Fitting a minibinder to a core-binding domain

The core-binding (CB) domain of this gammaproteobacterial protein presents a mostly helical surface where greasy side chains sit among charged and polar ones. A binder must bury the former without stranding the latter.

Target: MVASPFIEEIRRDMRLRGYAIKTEKTYLHWIRRYIYFIGRKHPADVPVERVTEYLTYLAAGRAVAVNTQKIVLNALSYLYSKFLGVALGDLNFSLATNTGSAFCWDKQSA

Starting binder, 72 residues: SRAAFEALERARVDQLGRLARAAGLSPEDMKRSVRRLFEVVREGKMSLEDAQPIISLLASILRHRIRKRAAQ

This is the structural model for those sequences.
Amino acid sequence: MVASPFIEEIRRDMRLRGYAIKTEKTYLHWIRRYIYFIGRKHPADVPVERVTEYLTYLAAGRAVAVNTQKIVLNALSYLYSKFLGVALGDLNFSLATNTGSAFCWDKQSA
Amino acid sequence: SRAAFEALERARVDQLGRLARAAGLSPEDMKRSVRRLFEVVREGKMSLEDAQPIISLLASILRHRIRKRAAQ
């Protein structure tokens, strides 16, 4: 399997944040799948409803188990809110982002 | 309750449709995607608890795209 530079950056970021190796492998698996689903485009450059389209495709079209759907949601939430935090922080970096605390729910499953 | 679920669905469909329009995306495509999400929940293939964070994530991304466009 040929790792892309983008995937390697994600792997490094997850290790820096202290994610378990099993979580890293699982998240990278689903992030790769998602990238293929959106046509190998950068996730920041596609219409955001692609996230919803992928998850409904998995649930209804591929009938994946509910626990798998939760895993995929967590992986995509990490991708957009933690790794690509660009969409949330870099554009505005403003203190106004802190008013959307509900968006930082990557630990709500804990 | 069924009424509460339908009210939530309508509110989220309208909310995300408005955000999509403001972000320069198709409001109809967004509404269709959100309605399909709620249908998957209604079919029992996803919990409402899991669907709500998806909606929140979409809204957050859309709001940042709107701010990005306004800043340019």
């Amino acid at each position: 399997m040929v790792a892309s530079p983008f995937i390697e950056e994600i792997r490094r970021d997850m290790r820096l944040r202290g994610y378990a190796i099993k979580t890293e492998k699982t998240y990278l698996h689903w992030i790769r799948r998602y990238i293929y689903f959106i046509g190998r485009k950068h996730p920041a450059d596609v219409p955001v409803e692609r996230v919803t389209e992928y998850l409904t495709y998995l649930a209804a079209g591929r009938a994946v188990a509910v626990n798998t759907q939760k895993i995929v949601l967590n992986a995509l939430s990490y991708l957009y809110s933690k790794f690509l935090g660009v969409a949330l922080g870099d554009l505005n970096f403003s203190l106004a982002t802190n008013t959307g605390s509900a968006f930082c729910w990557d630990k709500q499953s804990a | 309750s069924r009424a509460a679920f339908e009210a939530l669905e309508r509110a989220r469909v309208d909310q995300l449709g408005r955000l999509a329009r403001a972000a320069g995306l198709s409001p109809e495509d967004m509404k269709r995607s959100v309605r399909r999400l709620f249908e998957v929940v209604r079919e029992g293939k996803m919990s409402l608890e899991d669907a709500q964070p998806i909606i929140s994530l979409l809204a957050s991304i859309l709001r940042h795209r709107i701010r990005k466009r306004a800043a340019q």

All structures and binding changes here come from a model that predicts and rates each variant's interface, not from experiment. Mutations are always in the binder, and each variant is compared with the parent, the best design so far.

What does H64->Q + R65->N, in helix 3, do to the starting design?

Prediction: The modelled interface improves. The starting binder cannot be placed reliably, whereas this one can. Q64 grazes target Y80, S81 and G85, and N65 has no consistent partner, so contacts hardly explain the gain. This variant becomes the parent.

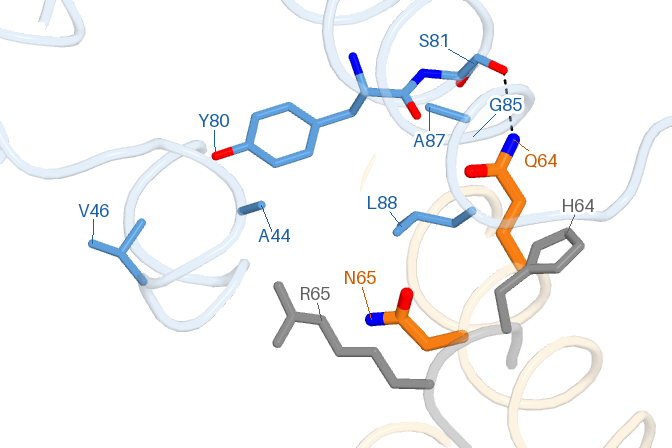
H64->Q + R65->N near target Y80, S81 and G85, with old side chains gray, new ones orange and target residues blue. Here and below, any dashes link polar atoms that lie close in one sampled model; the text goes by what most predictions agree on, which may be fewer bonds.

How does R36->W in helix 2 fare?

Prediction: It scores far below the parent. Arginine rests against target T56, while tryptophan leaves the docking uncertain. A rigid ring may not fit where a flexible chain does.

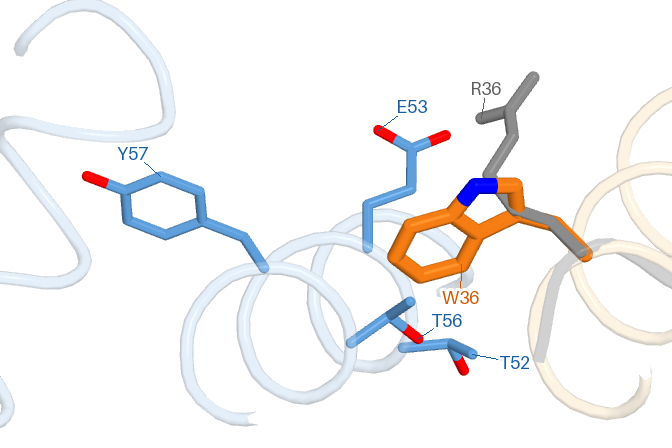
R36->W overlaid on the parent's pose, near target T52, E53 and T56.

What follows from K45->N, in the loop between helices 2 and 3?

Prediction: Binding is much less likely, by the model. Lysine lies against target A60. Asparagine probably lacks the reach, and no dependable pose remains.

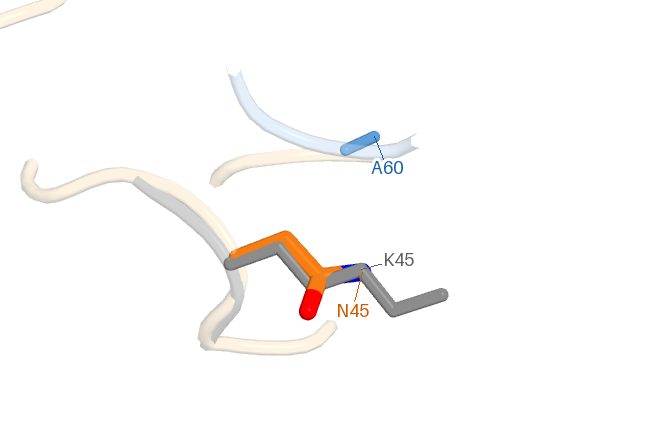
K45->N overlaid on the parent's pose, beside target A60.

What about L62->I in helix 3?

Prediction: This is computed to be unfavorable. Leucine contacts target V48, but its isomer leaves the placement unresolved. Branching nearer the backbone may spoil the fit or the helix.

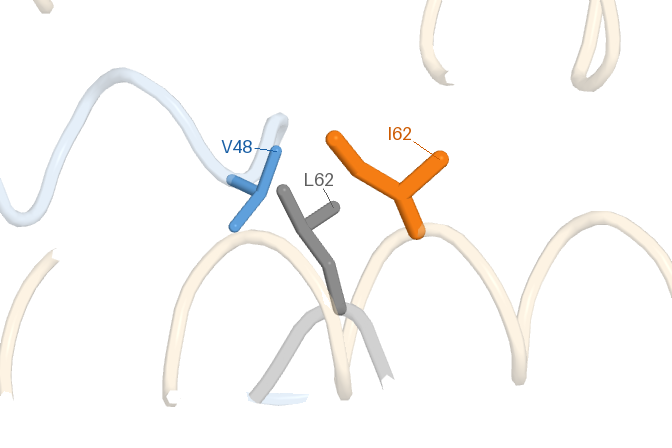
L62->I beside target V48.

And the opposite swap in that helix, I54->L?

Prediction: The modelled interface deteriorates sharply. Isoleucine meets target L55, and with leucine the model cannot settle on a pose. Shape evidently matters as well as greasiness.

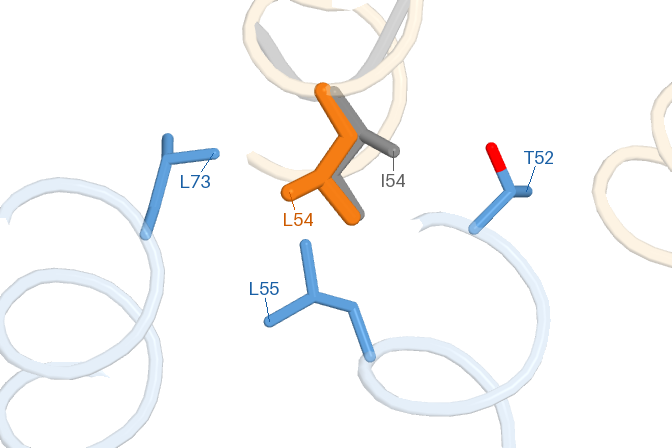
I54->L overlaid on the parent's pose, near target T52, L55 and L73.

How does helix 3 respond to L57->E?

Prediction: The mutation is expected to reduce affinity greatly. Leucine covers target L73 and S77. Burying a carboxylate there is probably costly, and the docking becomes unreliable.

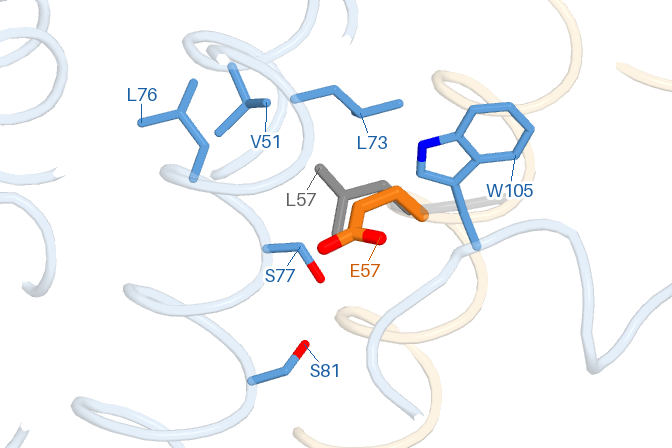
L57->E overlaid on the parent's pose, near target L73, L76 and S77.

What does P53->R do, early in helix 3?

Prediction: It is expected to enhance affinity greatly. Proline only brushes target L73, while arginine lies along it and hydrogen-bonds to target N74, a plausible use of a long stem with a polar tip. Binder E49 and D50 now engage target K70, and the K45 backbone bonds to target Q69, though binder S33 and L58 each lose a contact. R53 is carried forward.

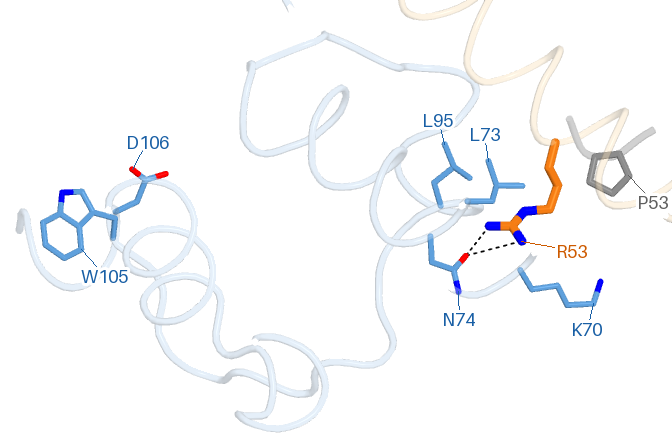
P53->R among target K70, L73 and N74.

What happens with K45->L + M46->F + Q64->E, in the loop and helix 3?

Prediction: The variant scores far below the parent and has no trustworthy pose. In the parent, K45 meets target A60 and Q69, M46 meets target L55, T56 and A59, and Q64 skims target G85. No single mutation can be blamed.

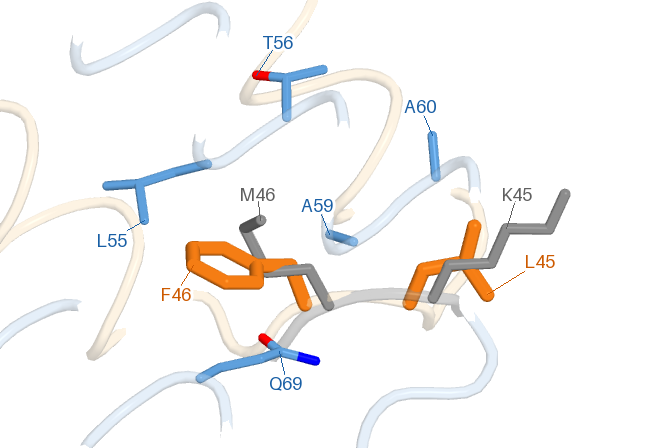
K45->L + M46->F near target L55, T56, A59 and A60.

What is the effect of S33->K in helix 2?

Prediction: The modelled interface deteriorates. Serine sits against target T52, whereas lysine reaches target E49 and forms a salt bridge with target E53. Binder V40 loses target T56, suggesting that the added charge pair costs close packing.

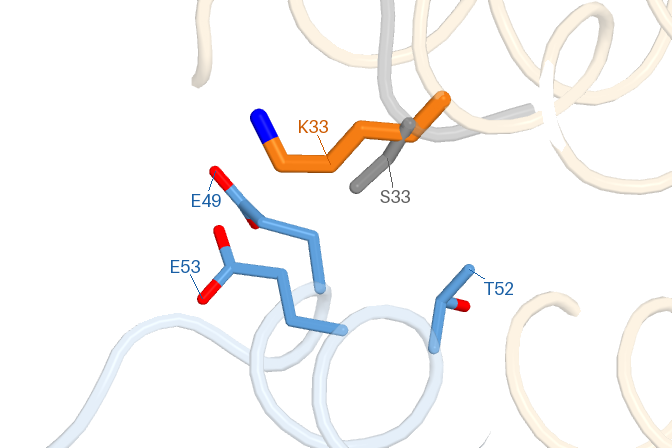
S33->K near target E49, T52 and E53.

One turn earlier, how does D29->R compare?

Prediction: This variant is more likely to bind, by the model. Aspartate sits near the like charge of target E49, and arginine rests against that residue in a shifted pose. Relief of repulsion is a likely reason. R29 is kept.

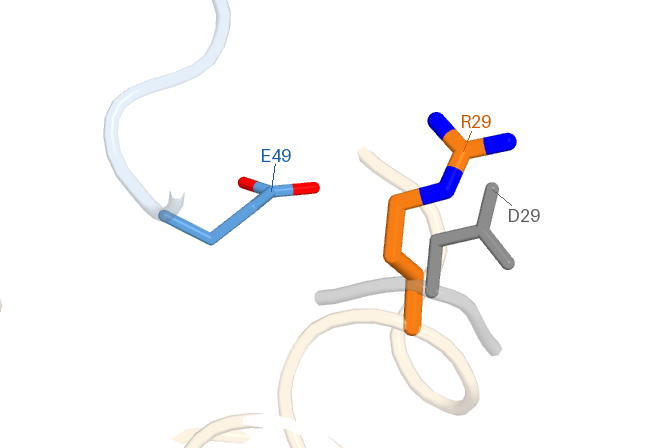
D29->R beside target E49.

What comes of L25->E + R53->D + L58->H, in the loop before helix 2 and in helix 3?

Prediction: The combination is computed to be strongly unfavorable. E25 brings a negative charge near target E49. D53 trades the bond to target N74 for a salt bridge with target K70, which binder E49 and D50 lose. H58 keeps leucine's contact with target V48 and bonds to its backbone and to target T52. The new polar contacts may not repay what they displace.

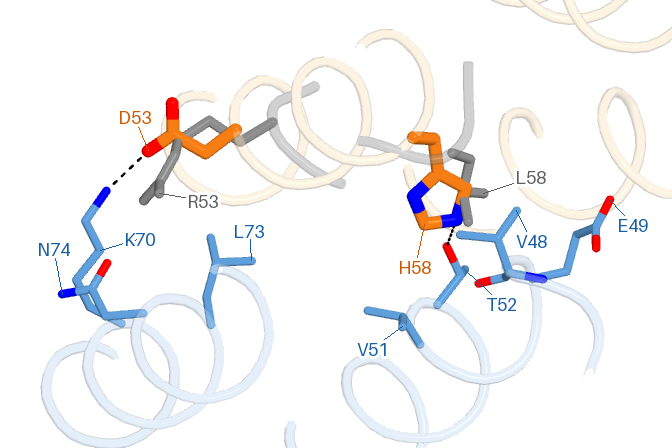
R53->D + L58->H near target V48, T52, K70 and N74.

How does R53->K compare?

Prediction: It scores about level with the parent, which is retained. Lysine still covers target L73 but drops the bond to target N74. As the pose shifts, binder R29 gains salt bridges with target E49 and E53 while nearing target R50, and binder E49 loses target K70. The N74 bond appears dispensable.

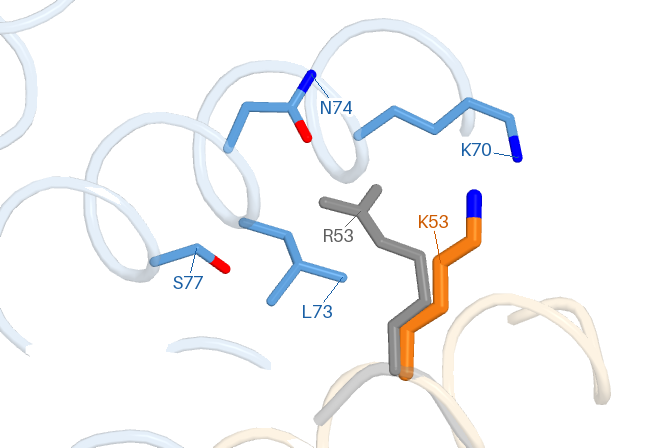
R53->K near target K70, L73 and N74.

And R53->I?

Prediction: A large drop in affinity is expected. No reliable pose replaces arginine's contacts with target L73 and N74. Merely removing proline seems insufficient, and length or positive charge probably matters.

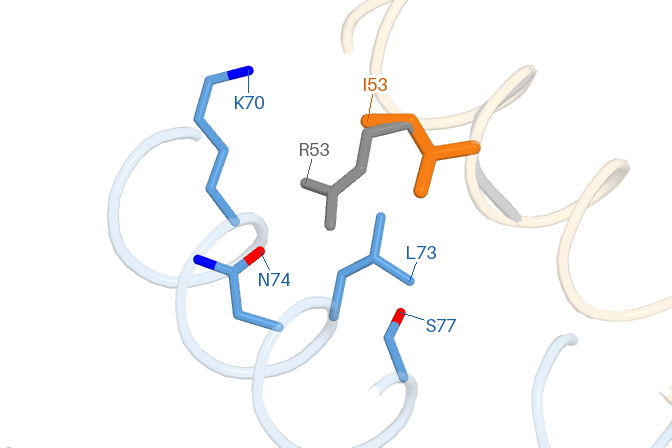
R53->I overlaid on the parent's pose, near target L73 and N74.

What does L57->M + L58->S + I61->L do along helix 3?

Prediction: The modelled interface deteriorates badly. M57 adds target L76 to its contact with S77, and L61 adds target V86 to V48 and Y80, but S58 gives up target V48 for a bond to T52. The binder shifts, and its V40, K45 and M46 lose target T56, A60 and L55, respectively. Gains at one end may loosen the other.

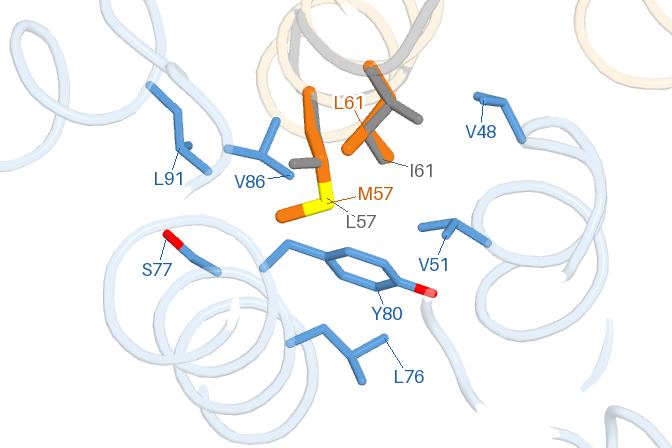
L57->M + I61->L near target V48, L76, Y80 and V86, with the old binder overlaid on the new pose.

How does L25->E + D50->I + N65->R, in a loop and helix 3, fare?

Prediction: The set is computed to be favorable. R65 hydrogen-bonds to the backbone of target P43, A44 and V46, where asparagine had no steady partner. E25, replacing a marginal leucine contact, bonds to the backbone of target V48 despite nearby E49. I50 still touches target K70, although both salt bridges to that lysine vanish. In the shifted pose, binder R29 pairs with target E49 and S33 bonds to target T52. The credit cannot be divided, and all three mutations are carried forward.

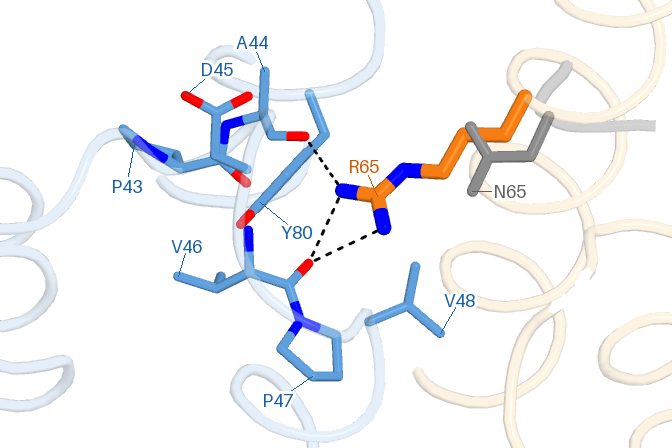
N65->R near target P43, A44 and V46.

What does S33->R do in this parent?

Prediction: It is expected to reduce affinity. Like lysine, arginine leaves target T52 for E49 and a salt bridge with E53. Serine's close, hydrogen-bonded fit seems worth more.

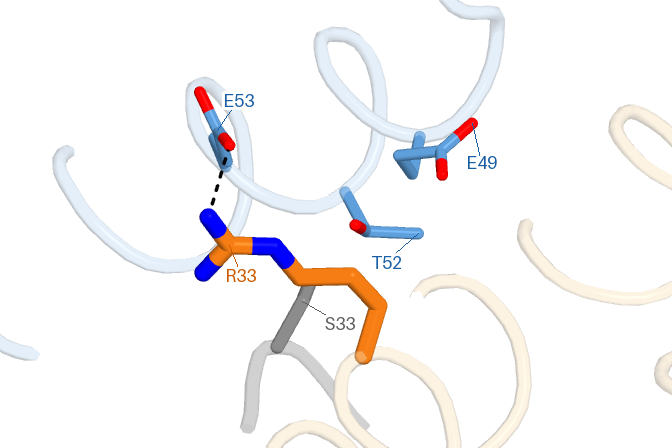
S33->R near target E49, T52 and E53.

What about the reversion Q64->H?

Prediction: The modelled interface is essentially unchanged in quality, and Q64 stays. Histidine exchanges glancing contacts around target Y80 and G85 for one with target L88. This position appears peripheral.

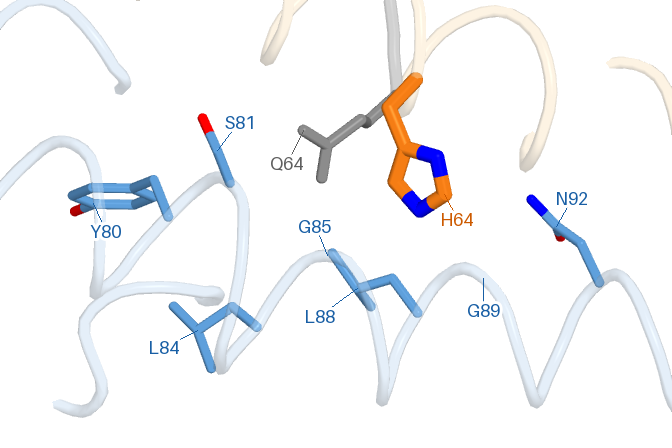
Q64->H near target Y80, G85 and L88.

How does L37->F + R53->L, in helices 2 and 3, compare?

Prediction: Binding is less likely, by the model. F37 keeps target T52, and L53 keeps target L73 without the N74 bond. Binder R36 gains target T56, but V40 loses it and S33 loses its hydrogen bond. Either the added bulk or the lost charge could be responsible.

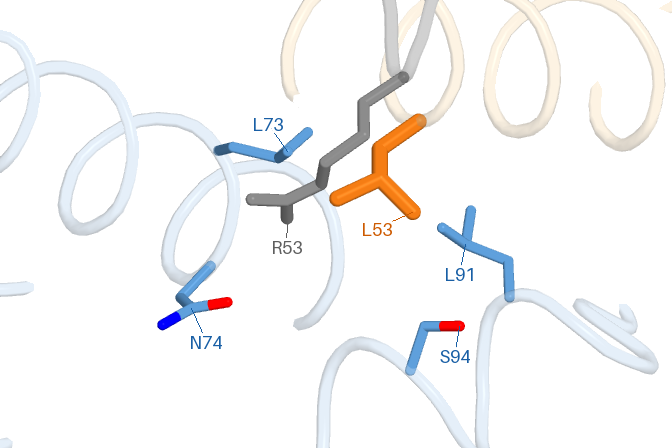
R53->L near target L73 and N74.

What results from S33->R + I50->V?

Prediction: The pair scores far below the parent. R33 again swaps target T52 for E49 and E53, and V50 still touches target K70. Binder I54 gains target T52 while V40 loses target T56. Since S33->R alone costs less, valine probably adds harm, though the contacts do not show why.

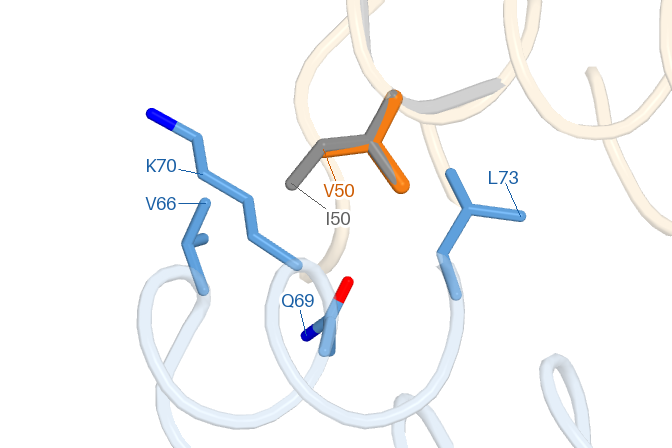
I50->V near target Q69, K70 and L73, with the old binder overlaid on the new pose.

The best design overall is the one made by L25->E + D50->I + N65->R, which also carries R29, R53 and Q64. It scores far above the start, with a confidently predicted interface.

Final binder: SRAAFEALERARVDQLGRLARAAGESPERMKRSVRRLFEVVREGKMSLEIAQRIISLLASILRQRIRKRAAQ

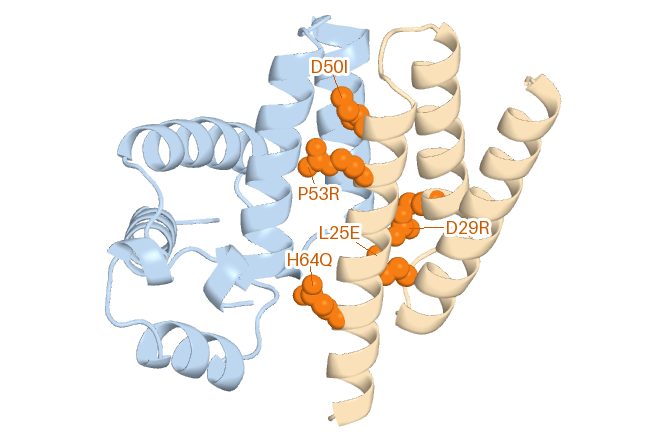
The final complex, with the target pale blue, the binder pale orange and side chains changed from the start as orange spheres.

The predictions favor a nonpolar face on binder helix 3: I54 against target L55 and L73, L57 against L76 and S77, and L58, I61 and L62 around V48. Binder L37, V40, K45 and M46 extend the contact over target T52, T56, A59 and A60. At the edges, they favor a long basic residue at binder position 53 across target L73, arginine at 29 facing target E49, and small, polar S33 against target T52. Binder E25, I50 and R65 are supported only as a set. They disfavor a negative charge at 57, long basic residues at 33, tryptophan at 36, asparagine at 45, isoleucine at 53, and leucine–isoleucine swaps at 54 and 62.